Nanobody variants against SH3 domain-binding glutamic acid-rich-like protein

The target is SH3 domain-binding glutamic acid-rich-like protein: MVIRVFIASSSGFVAIKKKQQDVVRFLEANKIEFEEVDITMSEEQRQWMYKNIPPEKKPAQGNPLPPQIFNGDRYCGDYDTFFESKESNTVFSFLGLKPRLAS

The starting nanobody, numbered sequentially along its chain, is: QWQLVESGGGLVQAGGSLRLSCTASGFTISGYVTAWYRQTAGNEREWVAFINSDGDTKYAKSVKGRFTISRDNAKNTVYLQMNSLKPEDTAVYYCATWLFEEGALIDLHWGQGTPVTVSS

The predicted pose of the binder on its target:
């Protein structure tokens, strides 16, 4: 079970870069094991991301913006849902992770 | 309508050089990320390089130091200068553009590809 954060290193938009960094920095600060997956550098992973985001979570035109967060093959959410999970203190549930007490 | 056209491919001896062109029509290429990919039979497209709207560039490890990506906004064209070519650079080369806009990542627009053969 590995958290995967899909990013696009090619983006010139500061807002996208900041959102990607915010997710990565949060995972690092909480010592959560994860992989960064750069969709600019892997067409296979880009196609996988597009296929594995639920249709109802996709925009009417084009594809969802990075960052996109998975736990293994299971979709967790985008930046907005990640941010809201932190605001409501449900981020571990959002990531599909158990509380840090019993392990 | 939107088009990307690659050109400049061909047959070249190992150690030689080629310059590929990716010319856009129907949109202004400088507002987009443009990337080069290459593909051999039976394999996934392999990323080679990109240039983003700010002019930042990045290269795959296998081509760094040998290939240079650049953009000429007046000609609405992105170039891939390929030097010190090796037989393993043999592939069909594709350019593609990425649009990051208005809450969406617009699908890549692909050219038709330009074949490059590097003979040993």
């Amino acid at each position: 079970m590995v958290i995967r954060v899909f990013i696009a290193s090619s983006s010139g938009f500061v807002a996208i870069k900041k959102k990607q960094q915010d997710v990565v920095r949060f995972l690092e600060a909480n010592k959560i094991e994860f992989e960064e997956v750069d969709i600019t550098m892997s067409e296979e992973q880009r196609q996988w991301m597009y296929k594995n985001i639920p249709p109802e979570k996709k925009p009417a035109q084009g594809n969802p913006l990075p960052p996109q967060i998975f736990n293994g093959d299971r979709y967790c959410g985008d930046y907005d849902t990640f941010f809201e999970s932190k605001e409501s203190n449900t981020v571990f549930s959002f990531l599909g992770l158990k509380p840090r007490l019993a392990s | 309508q939107w088009q990307l056209v690659e050109s400049g491919g061909g047959l070249v001896q190992a150690g030689g050089s080629l310059r590929l062109s990716c010319t856009a029509s129907g949109f202004t290429i400088s507002g987009y990320v443009t990337a080069w990919y290459r593909q051999t039979a039976g394999n996934e497209r392999e990323w080679v390089a990109f240039i983003n709207s700010d002019g930042d560039t990045k290269y795959a490890k296998s081509v760094k130091g040998r290939f240079t990506i650049s953009r000429d906004n007046a000609k609405n064209t992105v170039y891939l200068q390929m030097n010190s070519l090796k037989p393993e650079d043999t592939a069909v080369y594709y350019c593609a553009t990425w649009l990051f806009e208005e809450g969406a990542l617009i699908d890549l627009h692909w050219g038709q590809g330009t074949p490059v053969t590097v003979s040993s």

Every structure here is predicted, and every outcome is computed from those models rather than measured.

The first variant, Asp54→Ser + Leu105→Ala, is predicted to be harmful. In the starting binder, Asp54 in CDR2 only grazes target Gly12, while Leu105 in CDR3 rests against target Tyr50 and Asn63 and shares a backbone hydrogen bond with the latter. The variant has no reliable pose. Losing leucine's nonpolar bulk is a plausible cause, though the replacements are not separated. The starting design remains the current lead.

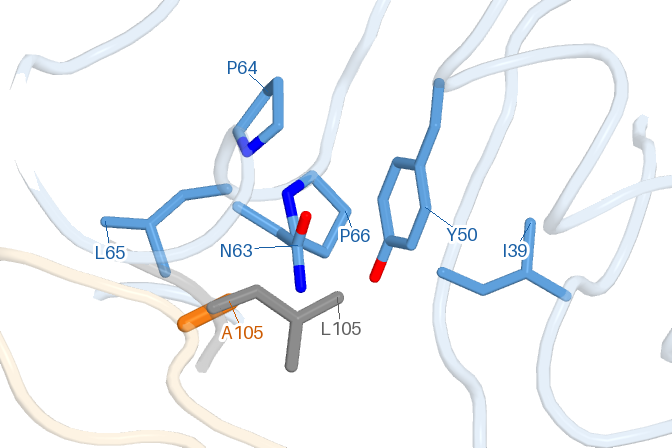
Leu105→Ala, with the old side chain gray, the new one orange, and target residues, including Tyr50 and Asn63, blue. Throughout, dashed lines are the polar contacts of just the one model drawn; the text counts only contacts that most of the models share.

Ile106→Thr + Asp107→His is predicted to be very harmful. In the current lead's CDR3, Ile106 brushes target Gln61 and Gly62, and Asp107 hydrogen-bonds to target Asn63. Histidine may be unable to reproduce that bond, but the variant's placement is uncertain and either replacement could be responsible.

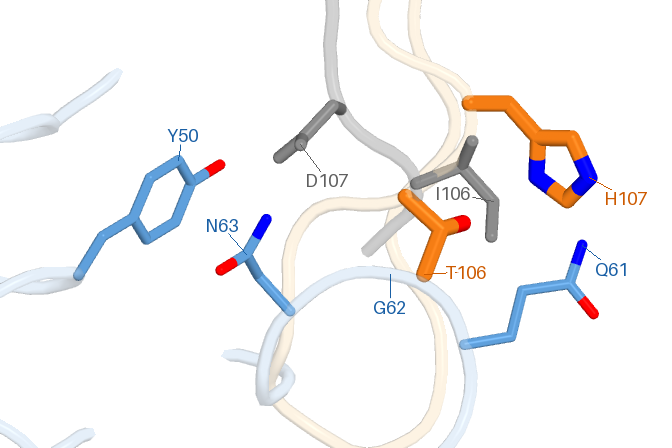
Ile106→Thr + Asp107→His, laid onto the earlier pose, beside target Tyr50, Gln61, Gly62 and Asn63.

Val33→Leu is predicted to be harmless, leaving the outcome about unchanged. This CDR1 valine touches target Ser10, and the longer leucine also reaches target Ser9 and Thr40. Elsewhere contacts are traded: binder Phe100, for example, gains target Ser10 but loses Ala8. The gains and losses seem to cancel, and the current lead keeps valine.

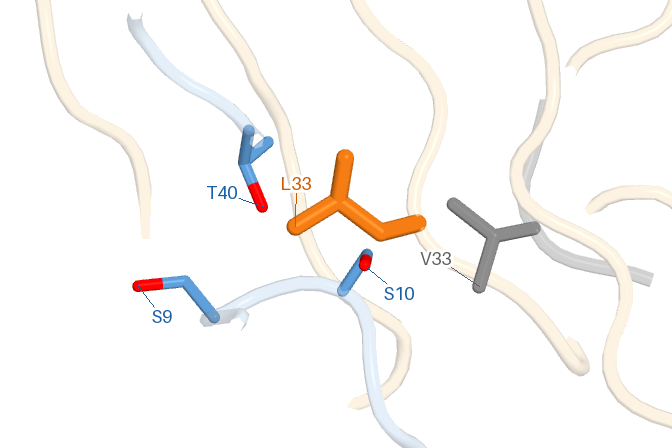
Val33→Leu beside target Ser9, Ser10 and Thr40.

Ile106→Pro is predicted to be severely harmful. Isoleucine only skims target Gln61 and Gly62, yet the proline variant cannot be placed with confidence. Proline restricts the backbone and lacks an amide hydrogen, so it may distort CDR3 between binder Leu105 and Asp107, which both hold target Asn63.

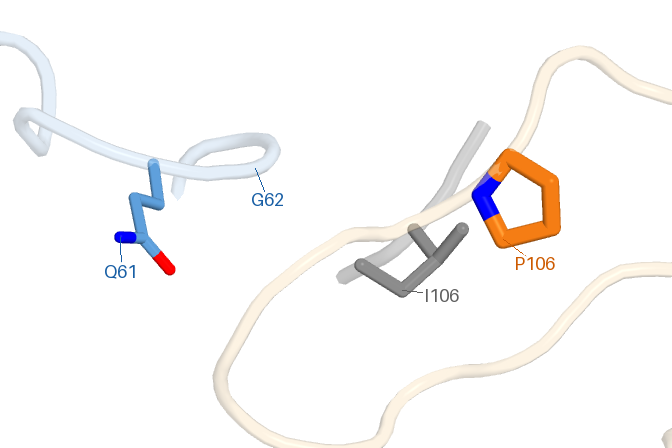
Ile106→Pro near target Gln61 and Gly62.

Together, Ala104→Leu + Leu105→Val are predicted to be harmful. Binder Ala104 lies against target Pro59, and binder Leu105 against target Tyr50 and Asn63. Enlarging one side chain while shortening its neighbor may spoil the fit even though both stay nonpolar, but there is no dependable pose to show it.

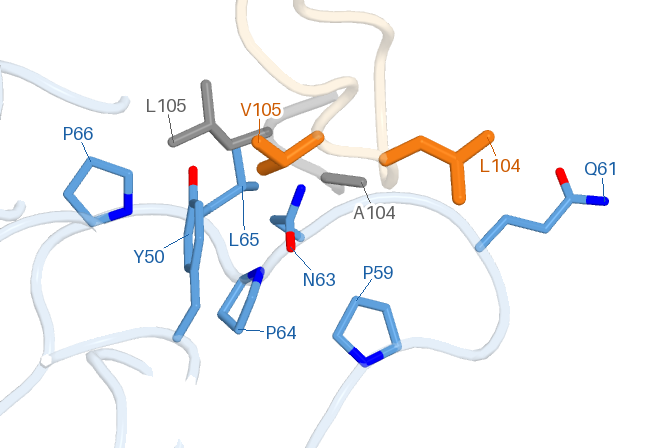
Ala104→Leu + Leu105→Val among target residues including Tyr50, Pro59 and Asn63.

For Ile106→Asn, the predicted effect is very harmful. A polar amide replaces the hydrocarbon beside target Gln61 and Gly62, and no convincing binding arrangement emerges. Isoleucine's faint contacts do not explain so large an effect.

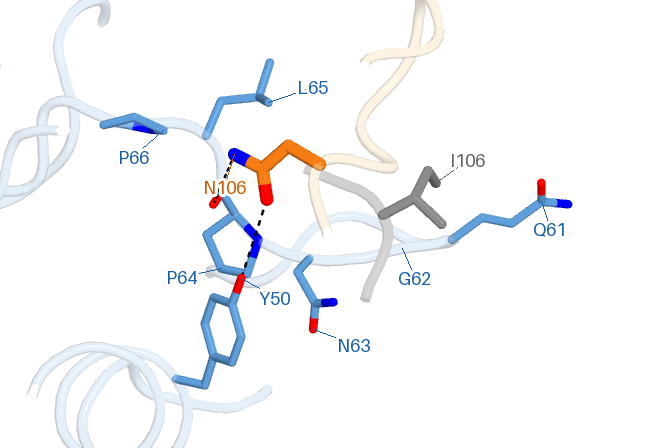
Ile106→Asn with target Tyr50 and the stretch from Gln61 to Pro66.

Ile106→Lys + Leu108→Phe is predicted to be strongly harmful. It puts a long, positive side chain near target Gln61 and Gly62, and a ring where binder Leu108 leans on target Arg46. The resulting pose is unreliable, and neither replacement can be blamed alone.

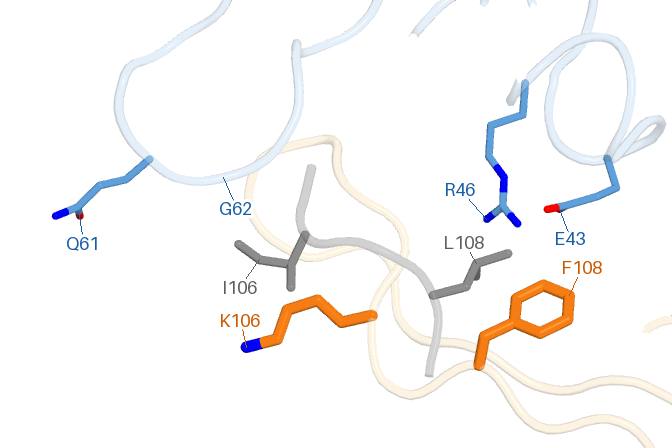
Ile106→Lys + Leu108→Phe with target Glu43, Arg46, Gln61 and Gly62.

The pair Phe100→Val + Glu101→Met is predicted to be very harmful. In CDR3, Phe100 nestles among target Ala8, Ser11, Phe13 and Ile16, whereas binder Glu101 hardly reaches target Phe13. Valine probably cannot cover this largely nonpolar patch as the ring does, although the variant has no trustworthy pose and methionine may contribute.

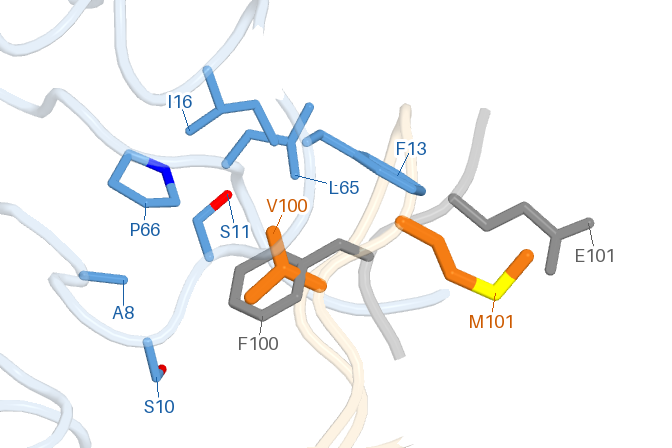
Phe100→Val + Glu101→Met near target Ala8, Ser11, Phe13 and Ile16.

Lys58→Arg + Phe100→Thr is predicted to be harmful. Lys58 in CDR2 lies along target Met41, and arginine preserves its charge and long stem. Threonine is the more drastic change, replacing the ring beside target Phe13 and Ile16 with a small polar group. That makes it the likelier cause, but the new contacts cannot be read with confidence.

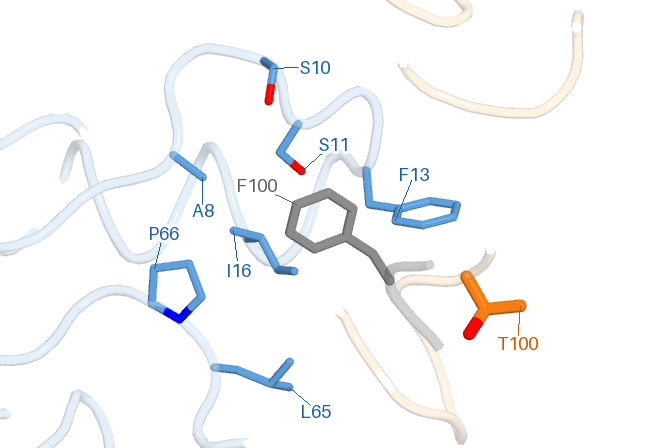
Phe100→Thr near target Ala8, Phe13, Ile16 and Pro66.

Trp98→Phe + Glu101→Ser + Leu108→Phe is predicted to be helpful. The smaller ring at binder position 98 keeps target Arg46 but gives up Ile39 and Thr40. Binder Ser101 remains marginal, and Phe108 lacks leucine's steady contact with target Arg46. The gains appear elsewhere: binder Asn52 hydrogen-bonds to the backbone of target Ser10, and binder Asp107 adds a salt bridge to target Arg46 and a hydrogen bond to target Tyr50. The replacements may jointly let the loops settle differently. All three enter the current lead.

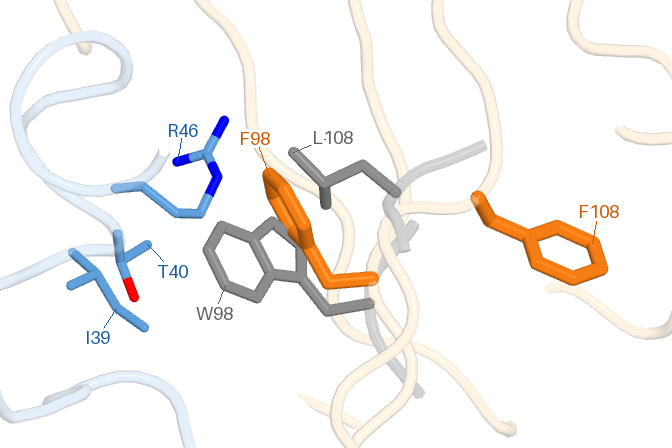
Trp98→Phe + Leu108→Phe beside target Ile39, Thr40 and Arg46.

On its own, Phe100→Ile is predicted to be harmful. The binder's ring touches target Ala8, Ser11, Phe13, Ile16 and Pro66, of which isoleucine keeps only Ser11. A new hydrogen bond from the backbone of binder Leu105 to target Asn63 does not compensate. Hydrophobicity alone seems insufficient here, and the ring's reach and flat shape probably matter.

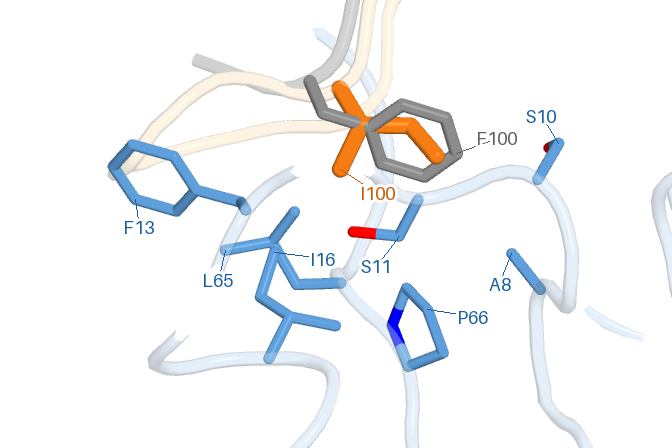
Phe100→Ile among target Ala8, Ser11, Phe13, Ile16 and Pro66.

Phe50→Leu + Phe100→Tyr + Leu105→Val is predicted to be severely harmful. It removes the CDR2 ring covering target Ser9, Ser10 and Thr40, adds a hydroxyl at the patch around target Phe13, and shortens the side chain against target Tyr50. With several contact sites altered and no credible pose, the damage cannot be apportioned.

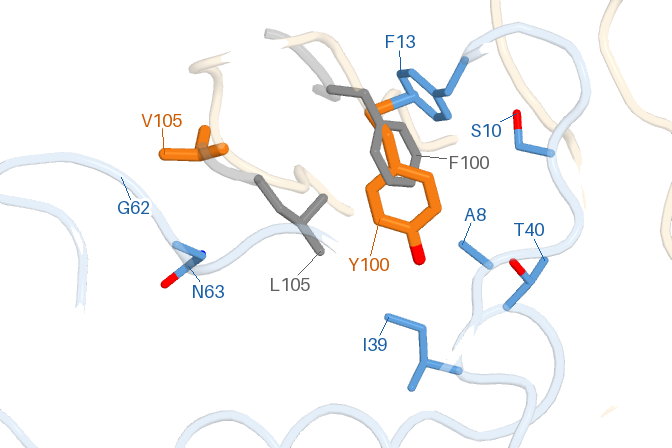
Phe100→Tyr + Leu105→Val with target residues including Ala8, Phe13 and Asn63.

Ile106→Ser is predicted to be helpful. The residue's light touch shifts from target Gly62 to Asn63. Binder Phe98 and Phe100 gain target Ser10, and binder Ala104 gains target Gly62. In exchange, binder Phe98 leaves target Arg46, binder Leu105 leaves target Tyr50, and binder Asp107 loses its salt bridge. Since asparagine fared badly here, albeit in the starting design, polarity alone is an unlikely explanation; serine's small size may let the loop reseat. Ser106 joins the current lead.

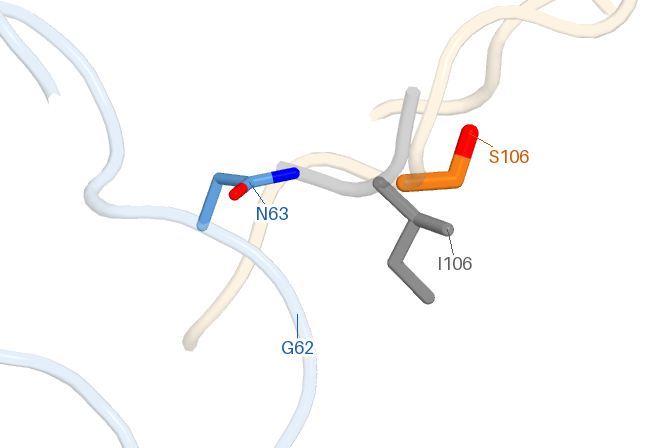
Ile106→Ser next to target Gly62 and Asn63.

With Phe108→Arg, the predicted effect is very harmful. In the current lead, the ring now rests on target Arg46. Arginine would bring one positive charge up against another, so repulsion is a reasonable inference, though the variant's position on the target is unresolved.

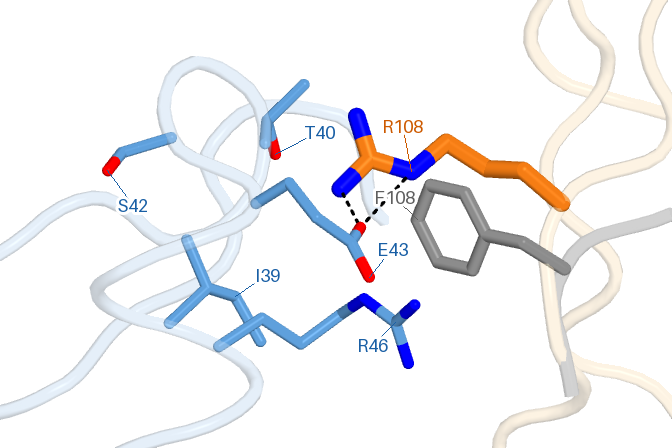
Phe108→Arg near target Thr40, Glu43 and Arg46.

Asn52→Asp + Ser106→Ala is predicted to be strongly harmful. Asn52 in CDR2 hydrogen-bonds to the backbone of target Ser10, and aspartate's side chain cannot donate such a bond as an amide can. Alanine, meanwhile, removes the binder's hydroxyl near target Asn63. Either loss could matter, and no reliable pose distinguishes them.

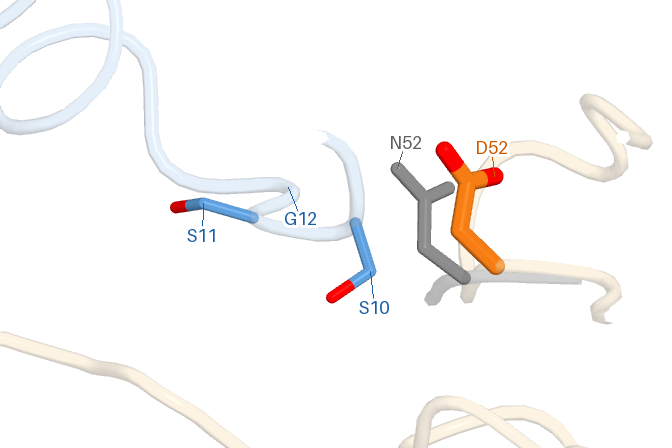
Asn52→Asp beside target Ser10, Ser11 and Gly12.

The combination Asp56→Glu + Leu99→Tyr is predicted to be helpful. Binder position 56, in CDR2, forms a salt bridge with target Lys17 before and after, while position 99 in CDR3 has no lasting target contact in either form. Glutamate's extra length might ease the pairing, but the contacts do not explain the gain. Both replacements carry forward.

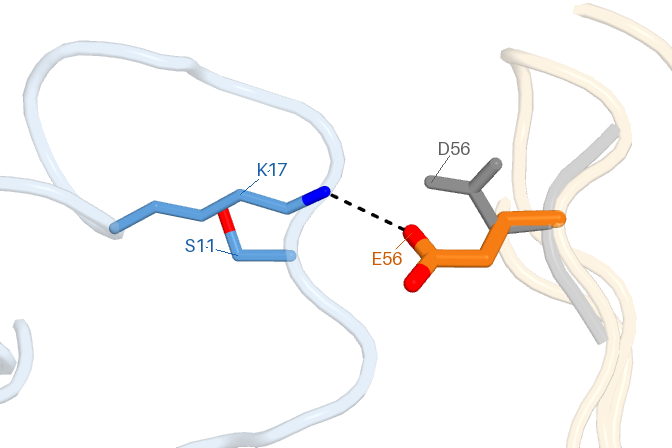
Asp56→Glu with target Ser11 and Lys17.

Val33→Ala + Asp107→Asn is predicted to be very harmful. Alanine trims the binder side chain touching target Ser10, and asparagine neutralizes the one bonded to target Asn63. Reduced packing or a weaker hydrogen-bond acceptor could be responsible, but the modelled complex is too uncertain to say.

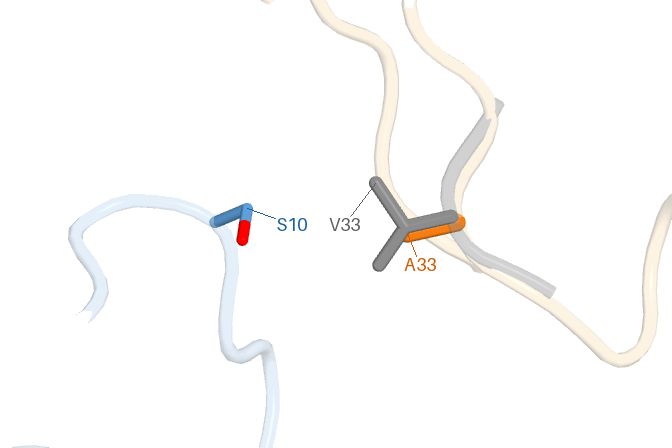
Val33→Ala, laid onto the earlier pose, beside target Ser10.

Asp54→Glu + Gly103→Asp is predicted to be helpful. The binder's longer Glu54 settles against target Gly12, which aspartate only grazed, while Asp103 in CDR3 stays at the fringe of target Pro59 and Leu65. Binder Leu105 regains target Tyr50, and binder Phe100 loses target Ser10. Better reach in CDR2 or a less flexible CDR3 might account for the benefit. The current lead takes both replacements.

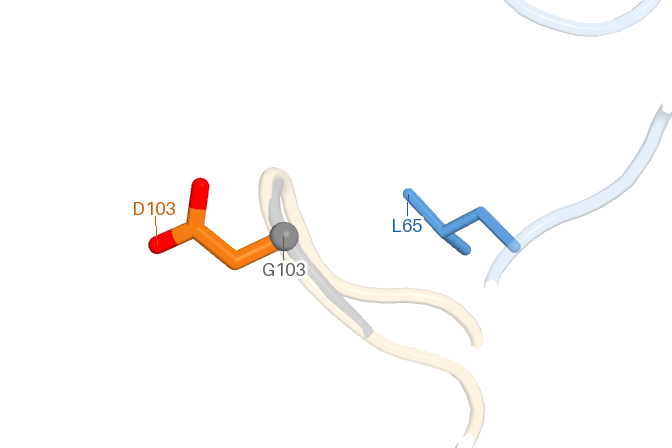
Gly103→Asp beside target Leu65.

Thr28→Asp + Glu54→Val + Tyr99→Leu is predicted to be strongly harmful. Binder Val54 scarcely reaches target Gly12, where glutamate made firm contact, and binder positions 28 (CDR1) and 99 have no steady target contact before or after. Binder Phe98 also loses target Ser10, and binder Ala104 loses target Pro59 and Gly62. This suggests a wider loosening that cannot be pinned on one replacement. None is kept.

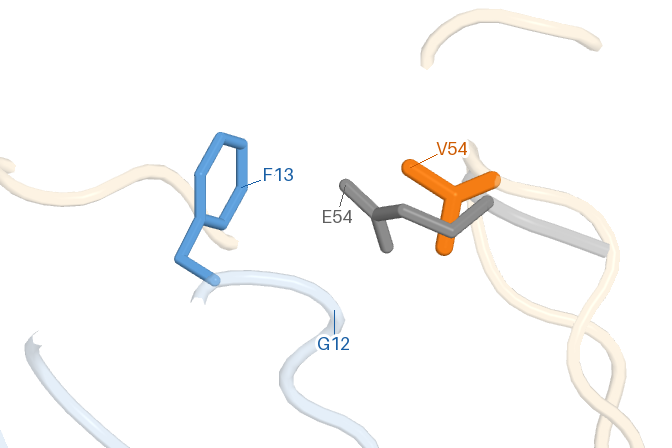
Glu54→Val near target Gly12 and Phe13.

The best design overall carries Asp54→Glu + Asp56→Glu + Trp98→Phe + Leu99→Tyr + Glu101→Ser + Gly103→Asp + Ile106→Ser + Leu108→Phe. Relative to the start, this set is predicted to be very helpful, and the interface is modelled with confidence.

Its sequence is: QWQLVESGGGLVQAGGSLRLSCTASGFTISGYVTAWYRQTAGNEREWVAFINSEGETKYAKSVKGRFTISRDNAKNTVYLQMNSLKPEDTAVYYCATFYFSEDALSDFHWGQGTPVTVSS

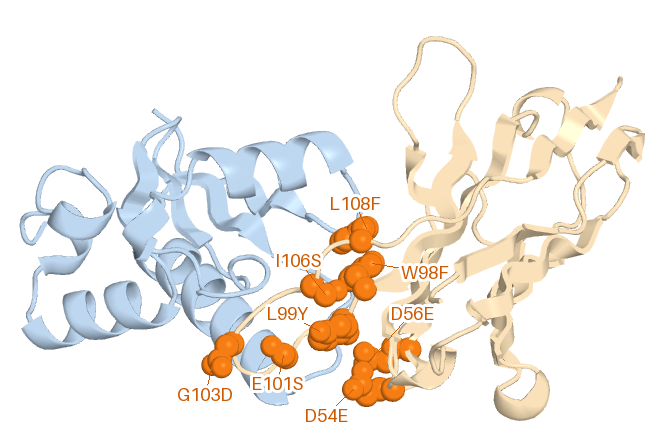
The final complex, with the target pale blue, the binder pale orange, and side chains that differ from the start as orange spheres.

Against this target, the predictions favor phenylalanine at binder position 100, spread across target Ala8, Ser11, Phe13, Ile16, Leu65 and Pro66. They also favor a CDR3 stretch of small Ala104, nonpolar Leu105, compact Ser106 and acidic Asp107, which together engage target Tyr50, Pro59, Gly62 and especially Asn63. Around target Ser10, the preferred binder offers nonpolar Val33 (leucine is tolerated), aromatic Phe50 and Phe98, and the amide of Asn52. Binder Glu54 reaches target Gly12, acidic Glu56 pairs with target Lys17, and the binder's uncharged Phe108 lies on target Arg46. Apart from Ser106, the adopted replacements are supported only in groups. The unvaried framework contributes too, with Tyr37, Arg45 and Trp47 meeting target Thr40, Glu43 and Met41, respectively.

The predictions most clearly disfavor smaller, nonaromatic side chains at binder position 100, proline or asparagine at 106, and arginine at 108. On the weaker evidence of combined replacements, they also argue against shortening Leu105 or replacing the hydrogen-bonding side chains of Asn52 and Asp107.